The target is the Peptidase M15A C-terminal domain-containing protein from Mesonia.

Target sequence: MNLNHQITENFKLSEFVLSDFYNDEQQQRVINSLTPQIIANIQQLAENLQTIRDEINAPISINIAFRPVWWEHLQGRSGRSQHTLGKAADIVCSLLPSELRKVIFRLIKERKIKNGGVGSYRTFTHYDIRETPARW

Starting binder sequence: FEDMRAVLRRFERQIEEDPDVAEVWIAFMDEMDRLLEEAGSEEAARRYDRFVDRMHQAFEDDDDDGRHEALEEFLDFLQ

Computed backbone of the complex, before any changes:
Amino acid sequence: MNLNHQITENFKLSEFVLSDFYNDEQQQRVINSLTPQIIANIQQLAENLQTIRDEINAPISINIAFRPVWWEHLQGRSGRSQHTLGKAADIVCSLLPSELRKVIFRLIKERKIKNGGVGSYRTFTHYDIRETPARW
Amino acid sequence: FEDMRAVLRRFERQIEEDPDVAEVWIAFMDEMDRLLEEAGSEEAARRYDRFVDRMHQAFEDDDDDGRHEALEEFLDFLQ
């Protein structure tokens, strides 16, 4: 597996797998939890993020993306989040989270990115490529 | 804690009436942050953090029962 694989112009596979949330042992275990399907989901997610990145014309940072089920269970979570499938990312950029969400909604209306989940948080925006739209 | 209970009950009614919770949720958290700063209770702040985490999980999972349980848990603490 090549974590340095460049998926799109601005996104590498590593950006969806590595996170400061994980200590060294947890990070290795997260890497070992990747499957071909999760990688395929990450590739699709990255294509959507690249479209958002192109629209805002500024860097997007990923706070965290892939969170395996065992990690979610350790955090006391259900394990049903789109993050466990490699379909979700918590993102920040130079825009306020509310401004970024407006861009995302416009791109969805224009059918340029997947109409998935869009979540409101104070310091970041959650975006995912789930099949049935969700908003919070 | 009277003010926090009132805000929480108002939020509960708002999300029952309107399925678009994003604006209501952000406004609720802003108001609760102010009330928690005024109260200065570390335990209330910890219980609120747990409540927020549970609500975010419920939103992501589309879990109405989880949402109601989180609300009742925090309301019980605020009594």
């Amino acid at each position: 597996m090549n974590l340095n694989h460049q998926i799109t112009e601005n996104f590498k596979l590593s950006e969806f797998v590595l996170s400061d949330f994980y200590n060294d042992e947890q990070q290795q275990r997260v890497i070992n939890s990747l499957t071909p399907q999760i990688i395929a989901n990450i590739q699709q997610l990255a294509e959507n993020l690249q479209t958002i990145r192109d629209e805002i014309n500024a860097p997007i940072s990923i706070n965290i993306a892939f969170r395996p089920v065992w990690w979610e269970h350790l955090q006391g979570r259900s394990g049903r989040s789109q993050h466990t499938l490699g379909k979700a990312a918590d993102i920040v950029c130079s825009l306020l989270p509310s401004e970024l969400r407006k861009v995302i909604f416009r791109l969805i209306k224009e059918r340029k990115i997947k109409n998935g989940g869009v979540g409101s948080y104070r310091t970041f925006t959650h975006y995912d490529i789930r099949e049935t739209p969700a908003r919070w | 804690f009277e003010d926090m209970r009132a805000v929480l009950r108002r939020f509960e009614r708002q999300i029952e009436e309107d399925p678009d919770v994003a604006e209501v949720w952000i406004a609720f958290m802003d108001e609760m942050d102010r009330l928690l700063e005024e109260a200065g209770s570390e335990e209330a702040a910890r219980r609120y953090d747990r409540f927020v985490d549970r609500m975010h999980q419920a939103f992501e999972d589309d879990d109405d029962d989880g949402r109601h349980e989180a609300l009742e848990e925090f309301l019980d603490f605020l009594q």

Nothing here is measured: all structures and effects on binding are a model's predictions.

## Trial 1

Problem: Binder Ala45, in helix 3, makes no steady contact with the target. What is the binding verdict on Ala45→Asp?

Solution: Unfavorable: predicted binding is weaker, so the starting design remains the incumbent, the best so far. The variant cannot be placed confidently on the target, and contacts do not explain the loss.

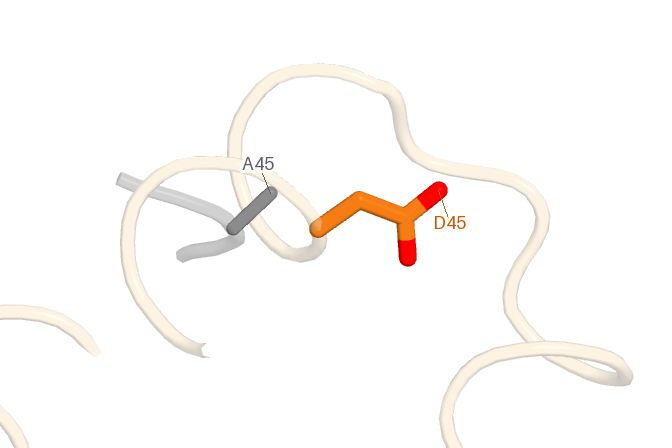
Ala45→Asp, with the old side chain gray and the new one orange; target residues, otherwise blue, are too distant to appear. These views use one predicted model apiece and draw its polar contacts as dashes; the description keeps to bonds found in a majority of the models.

## Trial 2

Problem: In binder helix 2, Val21 grazes target Arg135 and Asp33 forms a salt bridge with target Arg122. In helix 3, Asp61 hydrogen-bonds to target Ser78. What is the combined effect of Val21→Ile, Asp33→Tyr and Asp61→Ser?

Solution: Negative, the model predicts, and the variant's placement is uncertain. Removing two acids from an arginine-rich interface may hurt, but no change is isolated.

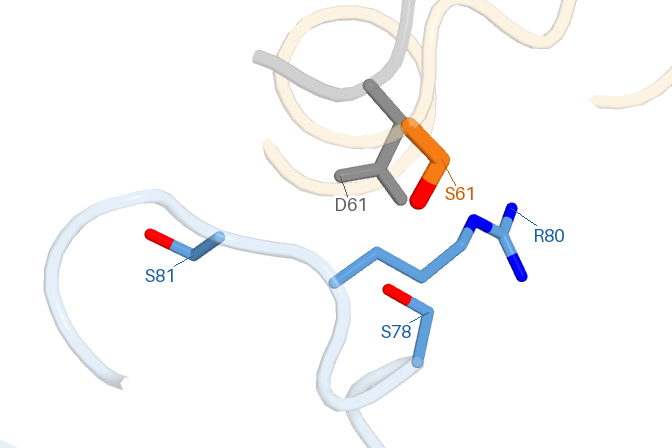
Asp61→Ser, overlaid on the incumbent's pose, with target Ser78, Arg80 and Ser81.

## Trial 3

Problem: Binder Glu60, in helix 3, hydrogen-bonds to target Ser81 and Tyr121 and rests against target Trp136. Is the Glu60→Gly version a better binder than the incumbent?

Solution: No, it is predicted to be poorer, with no reliable bound arrangement. Glycine probably costs both the side-chain contacts and some helix stability.

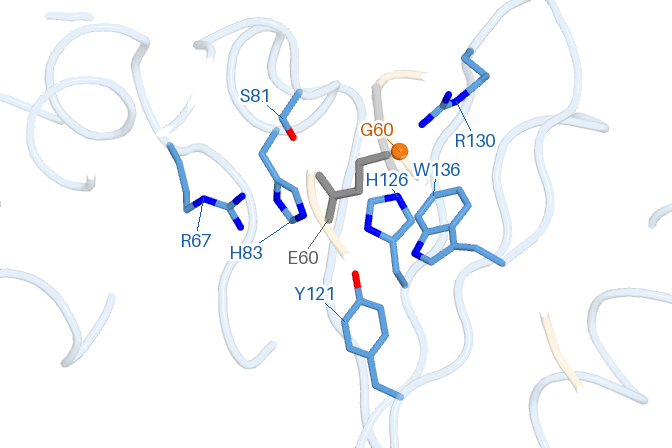
Glu60→Gly amid target residues including Ser81, Tyr121 and Trp136.

## Trial 4

Problem: Binder Asp30, in helix 2, has no steady partner, while Glu60 meets target Ser81, Tyr121 and Trp136. Is Asp30→Glu with Glu60→Ala an improvement?

Solution: No, it is a predicted step backward, without a dependable pose. Alanine suits helices, so the missing carboxylate is a plausible cause both here and with glycine, although Asp30→Glu could contribute.

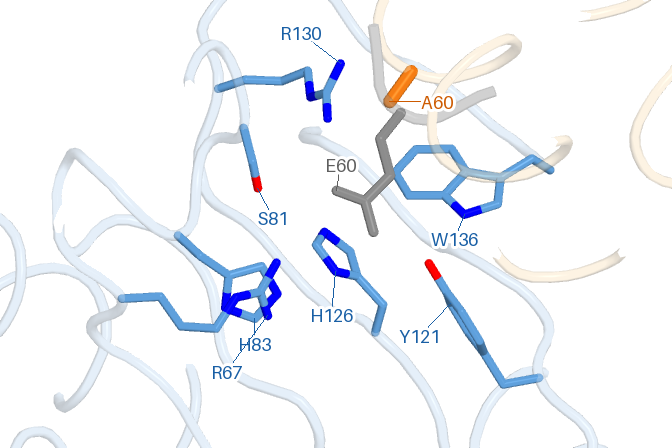
Glu60→Ala amid target residues including Ser81, Tyr121 and Arg130.

## Trial 5

Problem: Binder Trp25, in helix 2, only brushes target Ser120. What is the verdict on Trp25→Ser?

Solution: Unfavorable: modelled binding weakens, and the pose is unresolved. So faint a contact explains little; perhaps the large ring also supports the binder's fold.

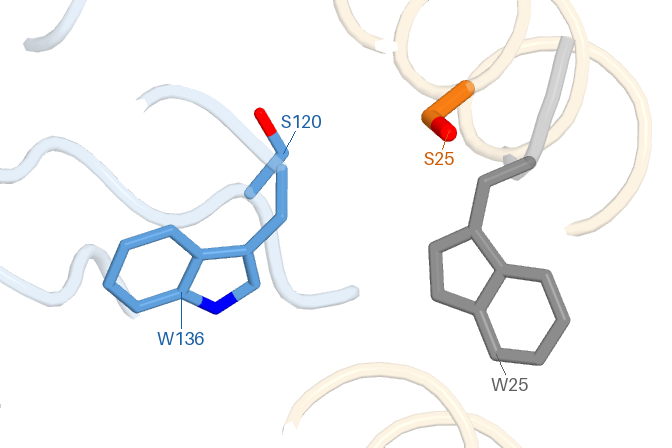
Trp25→Ser beside target Ser120 and Trp136.

## Trial 6

Problem: Binder Phe59, in helix 3, lies against target Trp136. Binder Asp61 bonds to target Ser78, while Asp30 lacks a steady contact. What is the effect of Asp30→Ala, Phe59→Lys and Asp61→Thr?

Solution: Negative, by prediction, and no trustworthy complex emerges. Lysine is probably a poor substitute for an aromatic ring against tryptophan, though the other changes may share the blame.

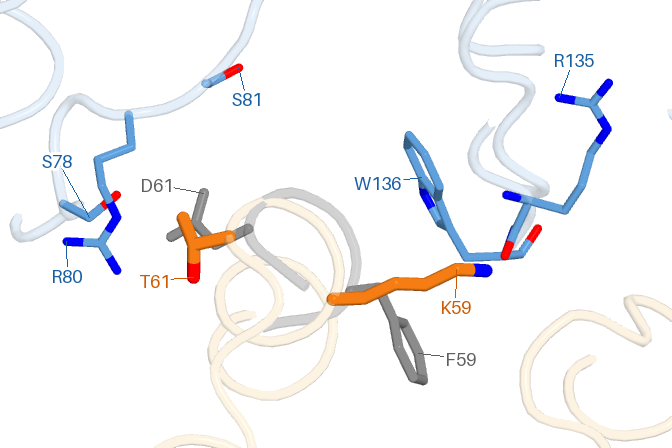
Asp61→Thr and Phe59→Lys, overlaid on the incumbent's pose, near target Ser78, Ser81 and Trp136.

## Trial 7

Problem: In binder helix 3, Asp49 has no lasting target contact and His56 leans on target Tyr121. Do Asp49→Ser and His56→Gly make a better binder?

Solution: Yes, a far better one in the prediction, and it becomes the incumbent. Ser49 has no steady partner either, but the Gly56 backbone hydrogen-bonds to target Tyr121. Binder Trp25 and Asp61 gain hydrogen bonds to the target backbone at Ser120 and Ser81 respectively, and binder Gln57 gains one to target Arg67. Removing the histidine ring may let the helix settle closer, although neither change is tested alone.

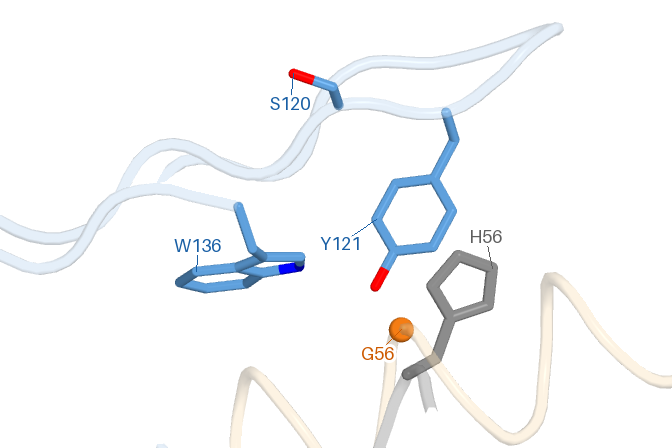
His56→Gly with target Ser120, Tyr121 and Trp136.

## Trial 8

Problem: In binder helix 3, Tyr48 makes no steady contact and Phe59 touches target Trp136. Is Tyr48→Ile with Phe59→Ala an improvement?

Solution: No, it is a large predicted step backward, with no convincing pose. Both variants lacking Phe59 fare worse, suggesting that its ring matters, but each carries other changes.

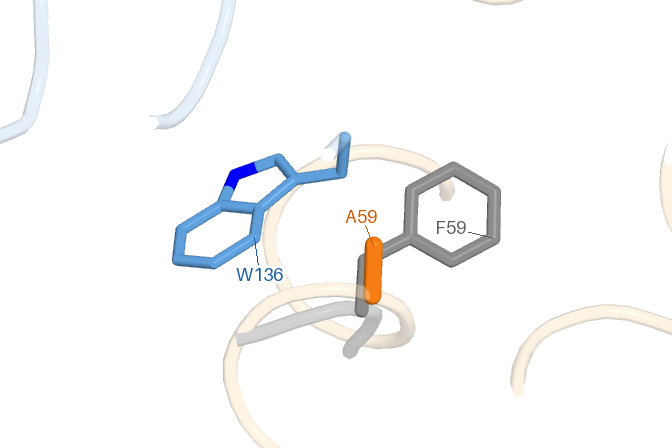
Phe59→Ala beside target Trp136.

## Trial 9

Problem: Binder Ala22, in helix 2, sits against target Arg135 and Trp136. What is the verdict on Ala22→Tyr?

Solution: Favorable: predicted binding is far stronger, and the change is carried forward. Tyrosine keeps both contacts, reaches target Phe105 and hydrogen-bonds to target Arg101. Its ring probably covers surface that alanine leaves bare.

Binder Val21 and Val52 gain packing against target Trp136 and Arg122 respectively, and the Gly56 backbone bonds to target Trp136. Binder Ile26 eases off target Ser120, and Glu60 loses a backbone bond to target Arg130.

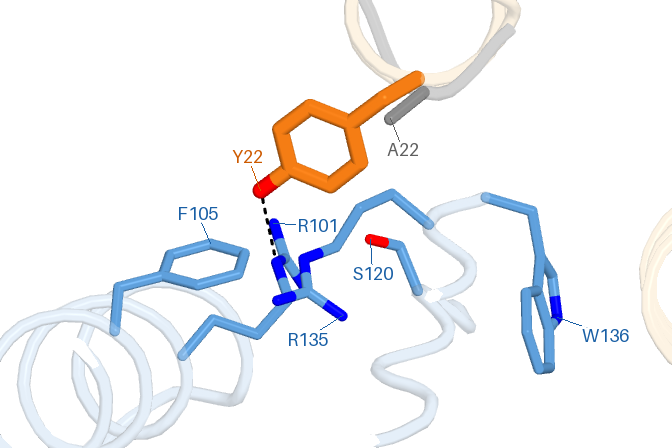
Ala22→Tyr with target Arg101, Phe105, Arg135 and Trp136.

## Trial 10

Problem: Binder Met29, in helix 2, rests on target Ser120, and Ala45 still lacks a partner. Binder Glu60 bonds to target Ser81 and touches target His126 and Trp136. What is the effect of Met29→Gln, Ala45→Asp and Glu60→Asp?

Solution: Positive, the model predicts, and all three join the incumbent. Gln29 hydrogen-bonds to the backbone of target Ser120. Asp45 forms a salt bridge and a backbone hydrogen bond with target Arg122. Asp60 retains target Ser81 and Trp136 and pairs with target Arg130, despite the like charge of target Asp128 nearby.

The added polar pairings probably help, but credit cannot be divided. Ala45→Asp alone loses in trial 1, so it may depend on its surroundings or be a cost that its companions outweigh.

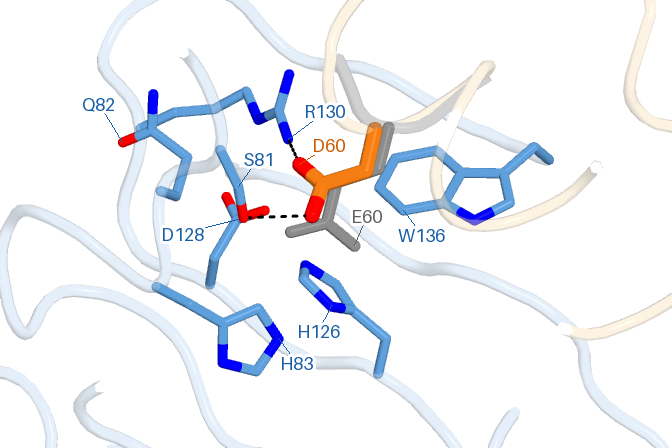
Glu60→Asp with target Ser81, Asp128, Arg130 and Trp136.

## Trial 11

Problem: Binder Ile26, in helix 2, skims target Arg101 and Ser120. Binder Gln57, in helix 3, hydrogen-bonds to target Arg67, touches target Arg77 and bonds through its backbone to target Tyr121. Do Ile26→Ala and Gln57→Arg make a better binder?

Solution: No, a poorer one is predicted. Ala26 has no steady contact, and Arg57 loses the bond to target Arg67 while bringing positive charge near it and target Arg77. Repulsion is a likely cause, though not isolated.

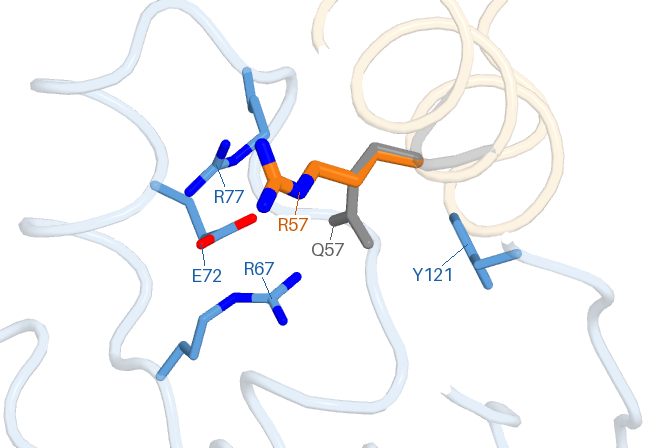
Gln57→Arg with target Arg67, Glu72, Arg77 and Tyr121.

## Trial 12

Problem: Binder Asp61 hydrogen-bonds to the target loop at Ser78, Arg80 and Ser81, near the like charge of target Glu72. Is Asp61→Glu an improvement?

Solution: No, predicted binding is on par, and the incumbent stays. Glu61 keeps the bonds to target Ser78 but merely rests against target Arg80 and Ser81. The loop seems to accept either acid.

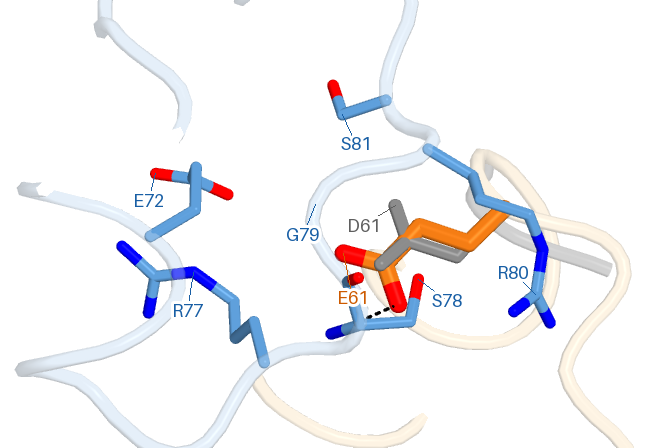
Asp61→Glu with target Glu72, Ser78, Arg80 and Ser81.

## Trial 13

Problem: Binder Asp53, in helix 3, lightly touches target Tyr121 and Phe124. What is the verdict on Asp53→Asn?

Solution: Indifferent: computed binding hardly moves, and the change is not kept. Asparagine makes the same faint contacts, so charge appears unimportant here.

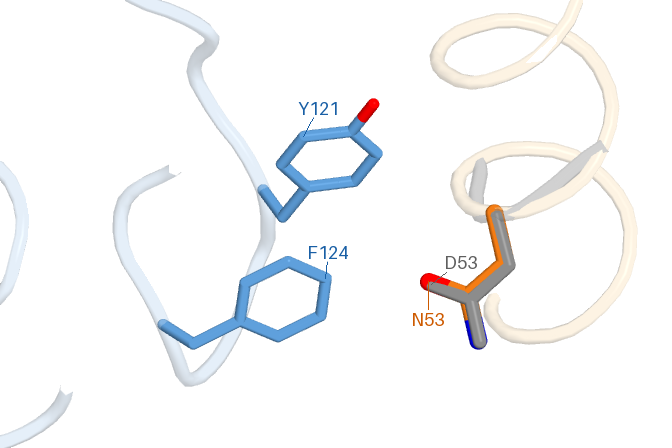
Asp53→Asn beside target Tyr121 and Phe124.

## Trial 14

Problem: Binder Asp20, in a loop, has no steady partner. Binder Gln57 engages target Arg67, Arg77 and Tyr121, while Asp61 holds the target's Ser78 loop. What is the effect of Asp20→Asn, Gln57→Ala and Asp61→Glu?

Solution: Neutral, by prediction, so the incumbent stands. Ala57 loses its hydrogen bonds, while Glu61 still bonds to target Ser78 and Arg80. New contacts, including a salt bridge from binder Asp63 to target Arg80, may compensate. This tolerance of alanine fits the idea that arginine's charge is the trouble at binder position 57.

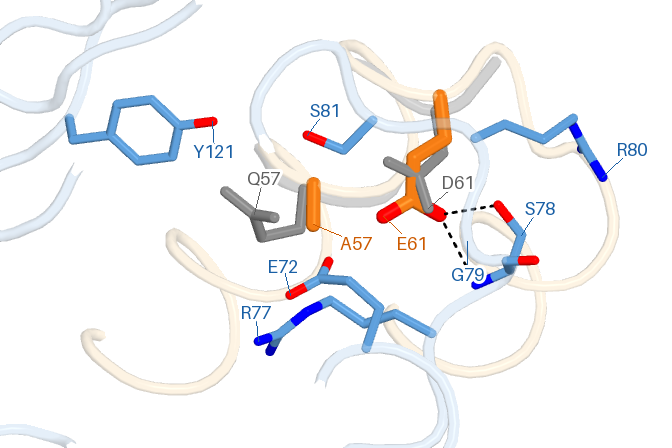
Asp61→Glu and Gln57→Ala with target Arg77, Ser78, Arg80 and Tyr121.

## Trial 15

Problem: Binder Asp45 pairs with target Arg122, and Asp61 bonds to target Ser78, Arg80 and Ser81. Do Asp45→Glu and Asp61→Tyr make a better binder?

Solution: No, it is predicted to be far poorer. Glu45 keeps the salt bridge but loses its backbone bond. Tyr61 lies against the loop without hydrogen bonds, and binder Gln57 loses its bonds to target Arg67 and Tyr121. The bulky ring probably disrupts this polar network, though Asp45→Glu may contribute.

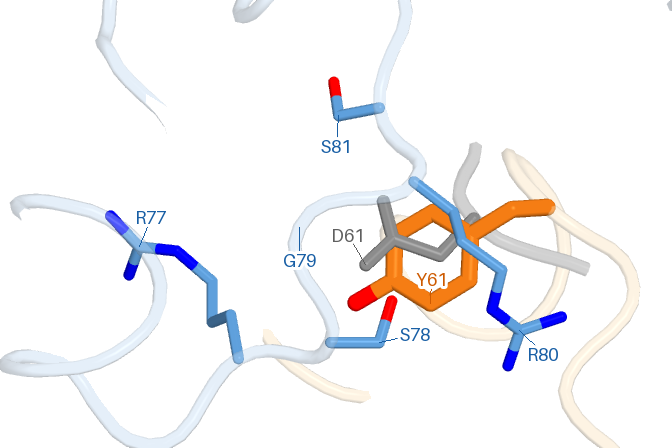
Asp61→Tyr beside the target loop from Arg77 to Ser81.

## Trial 16

Problem: Binder Ile26 grazes target Arg101 and Ser120, and binder Tyr48 now rests against target Arg122. Is Ile26→Val with Tyr48→Leu an improvement?

Solution: No, it is modelled as on par, and neither change is kept. Both replacements preserve those contacts, suggesting that smaller hydrophobic side chains suffice. Binder Gln29 gains contacts with target Tyr121 and Arg122 without evident benefit.

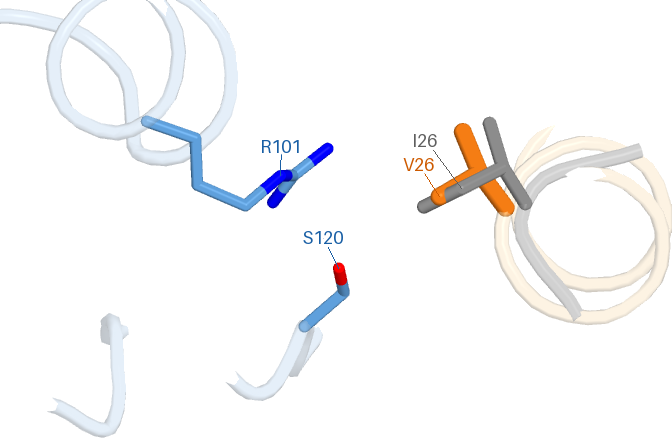
Ile26→Val with target Arg101 and Ser120.

## The final design

The overall best comes from trial 10 and is predicted to bind far better than the start, with a confidently modelled interface. It carries Ala22→Tyr, Met29→Gln, Ala45→Asp, Asp49→Ser, His56→Gly and Glu60→Asp.

Final sequence: FEDMRAVLRRFERQIEEDPDVYEVWIAFQDEMDRLLEEAGSEEADRRYSRFVDRMGQAFDDDDDDGRHEALEEFLDFLQ

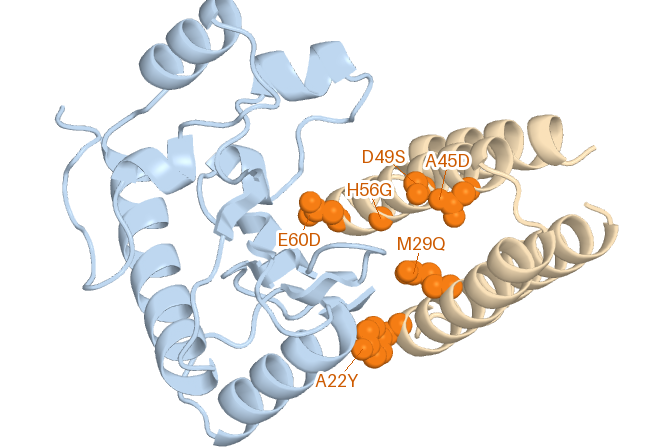
The final complex, with the target pale blue, the binder pale orange and side chains that differ from the start as orange spheres.

The predictions favor binder aromatics around target Trp136: Tyr22, the clearest single gain, alongside Trp25 and Phe59. They favor tiny Gly56 beside target Tyr121, tested together with Ser49. Polar binder residues complete the interface: Gln29 at target Ser120, Asp33 and Asp45 at target Arg122, an acid at position 60 near target Ser81 and Arg130, and either acid at 61 for the target's Ser78 loop.

Binder positions 26, 48 and 53 appear to tolerate modest changes. The predictions argue against shrinking Trp25 to serine or removing the acid at 60. Less directly, through combined changes, they also discourage losing Phe59, replacing the acid at 61 with a neutral residue, or pointing a positive charge from 57 toward the target's arginines.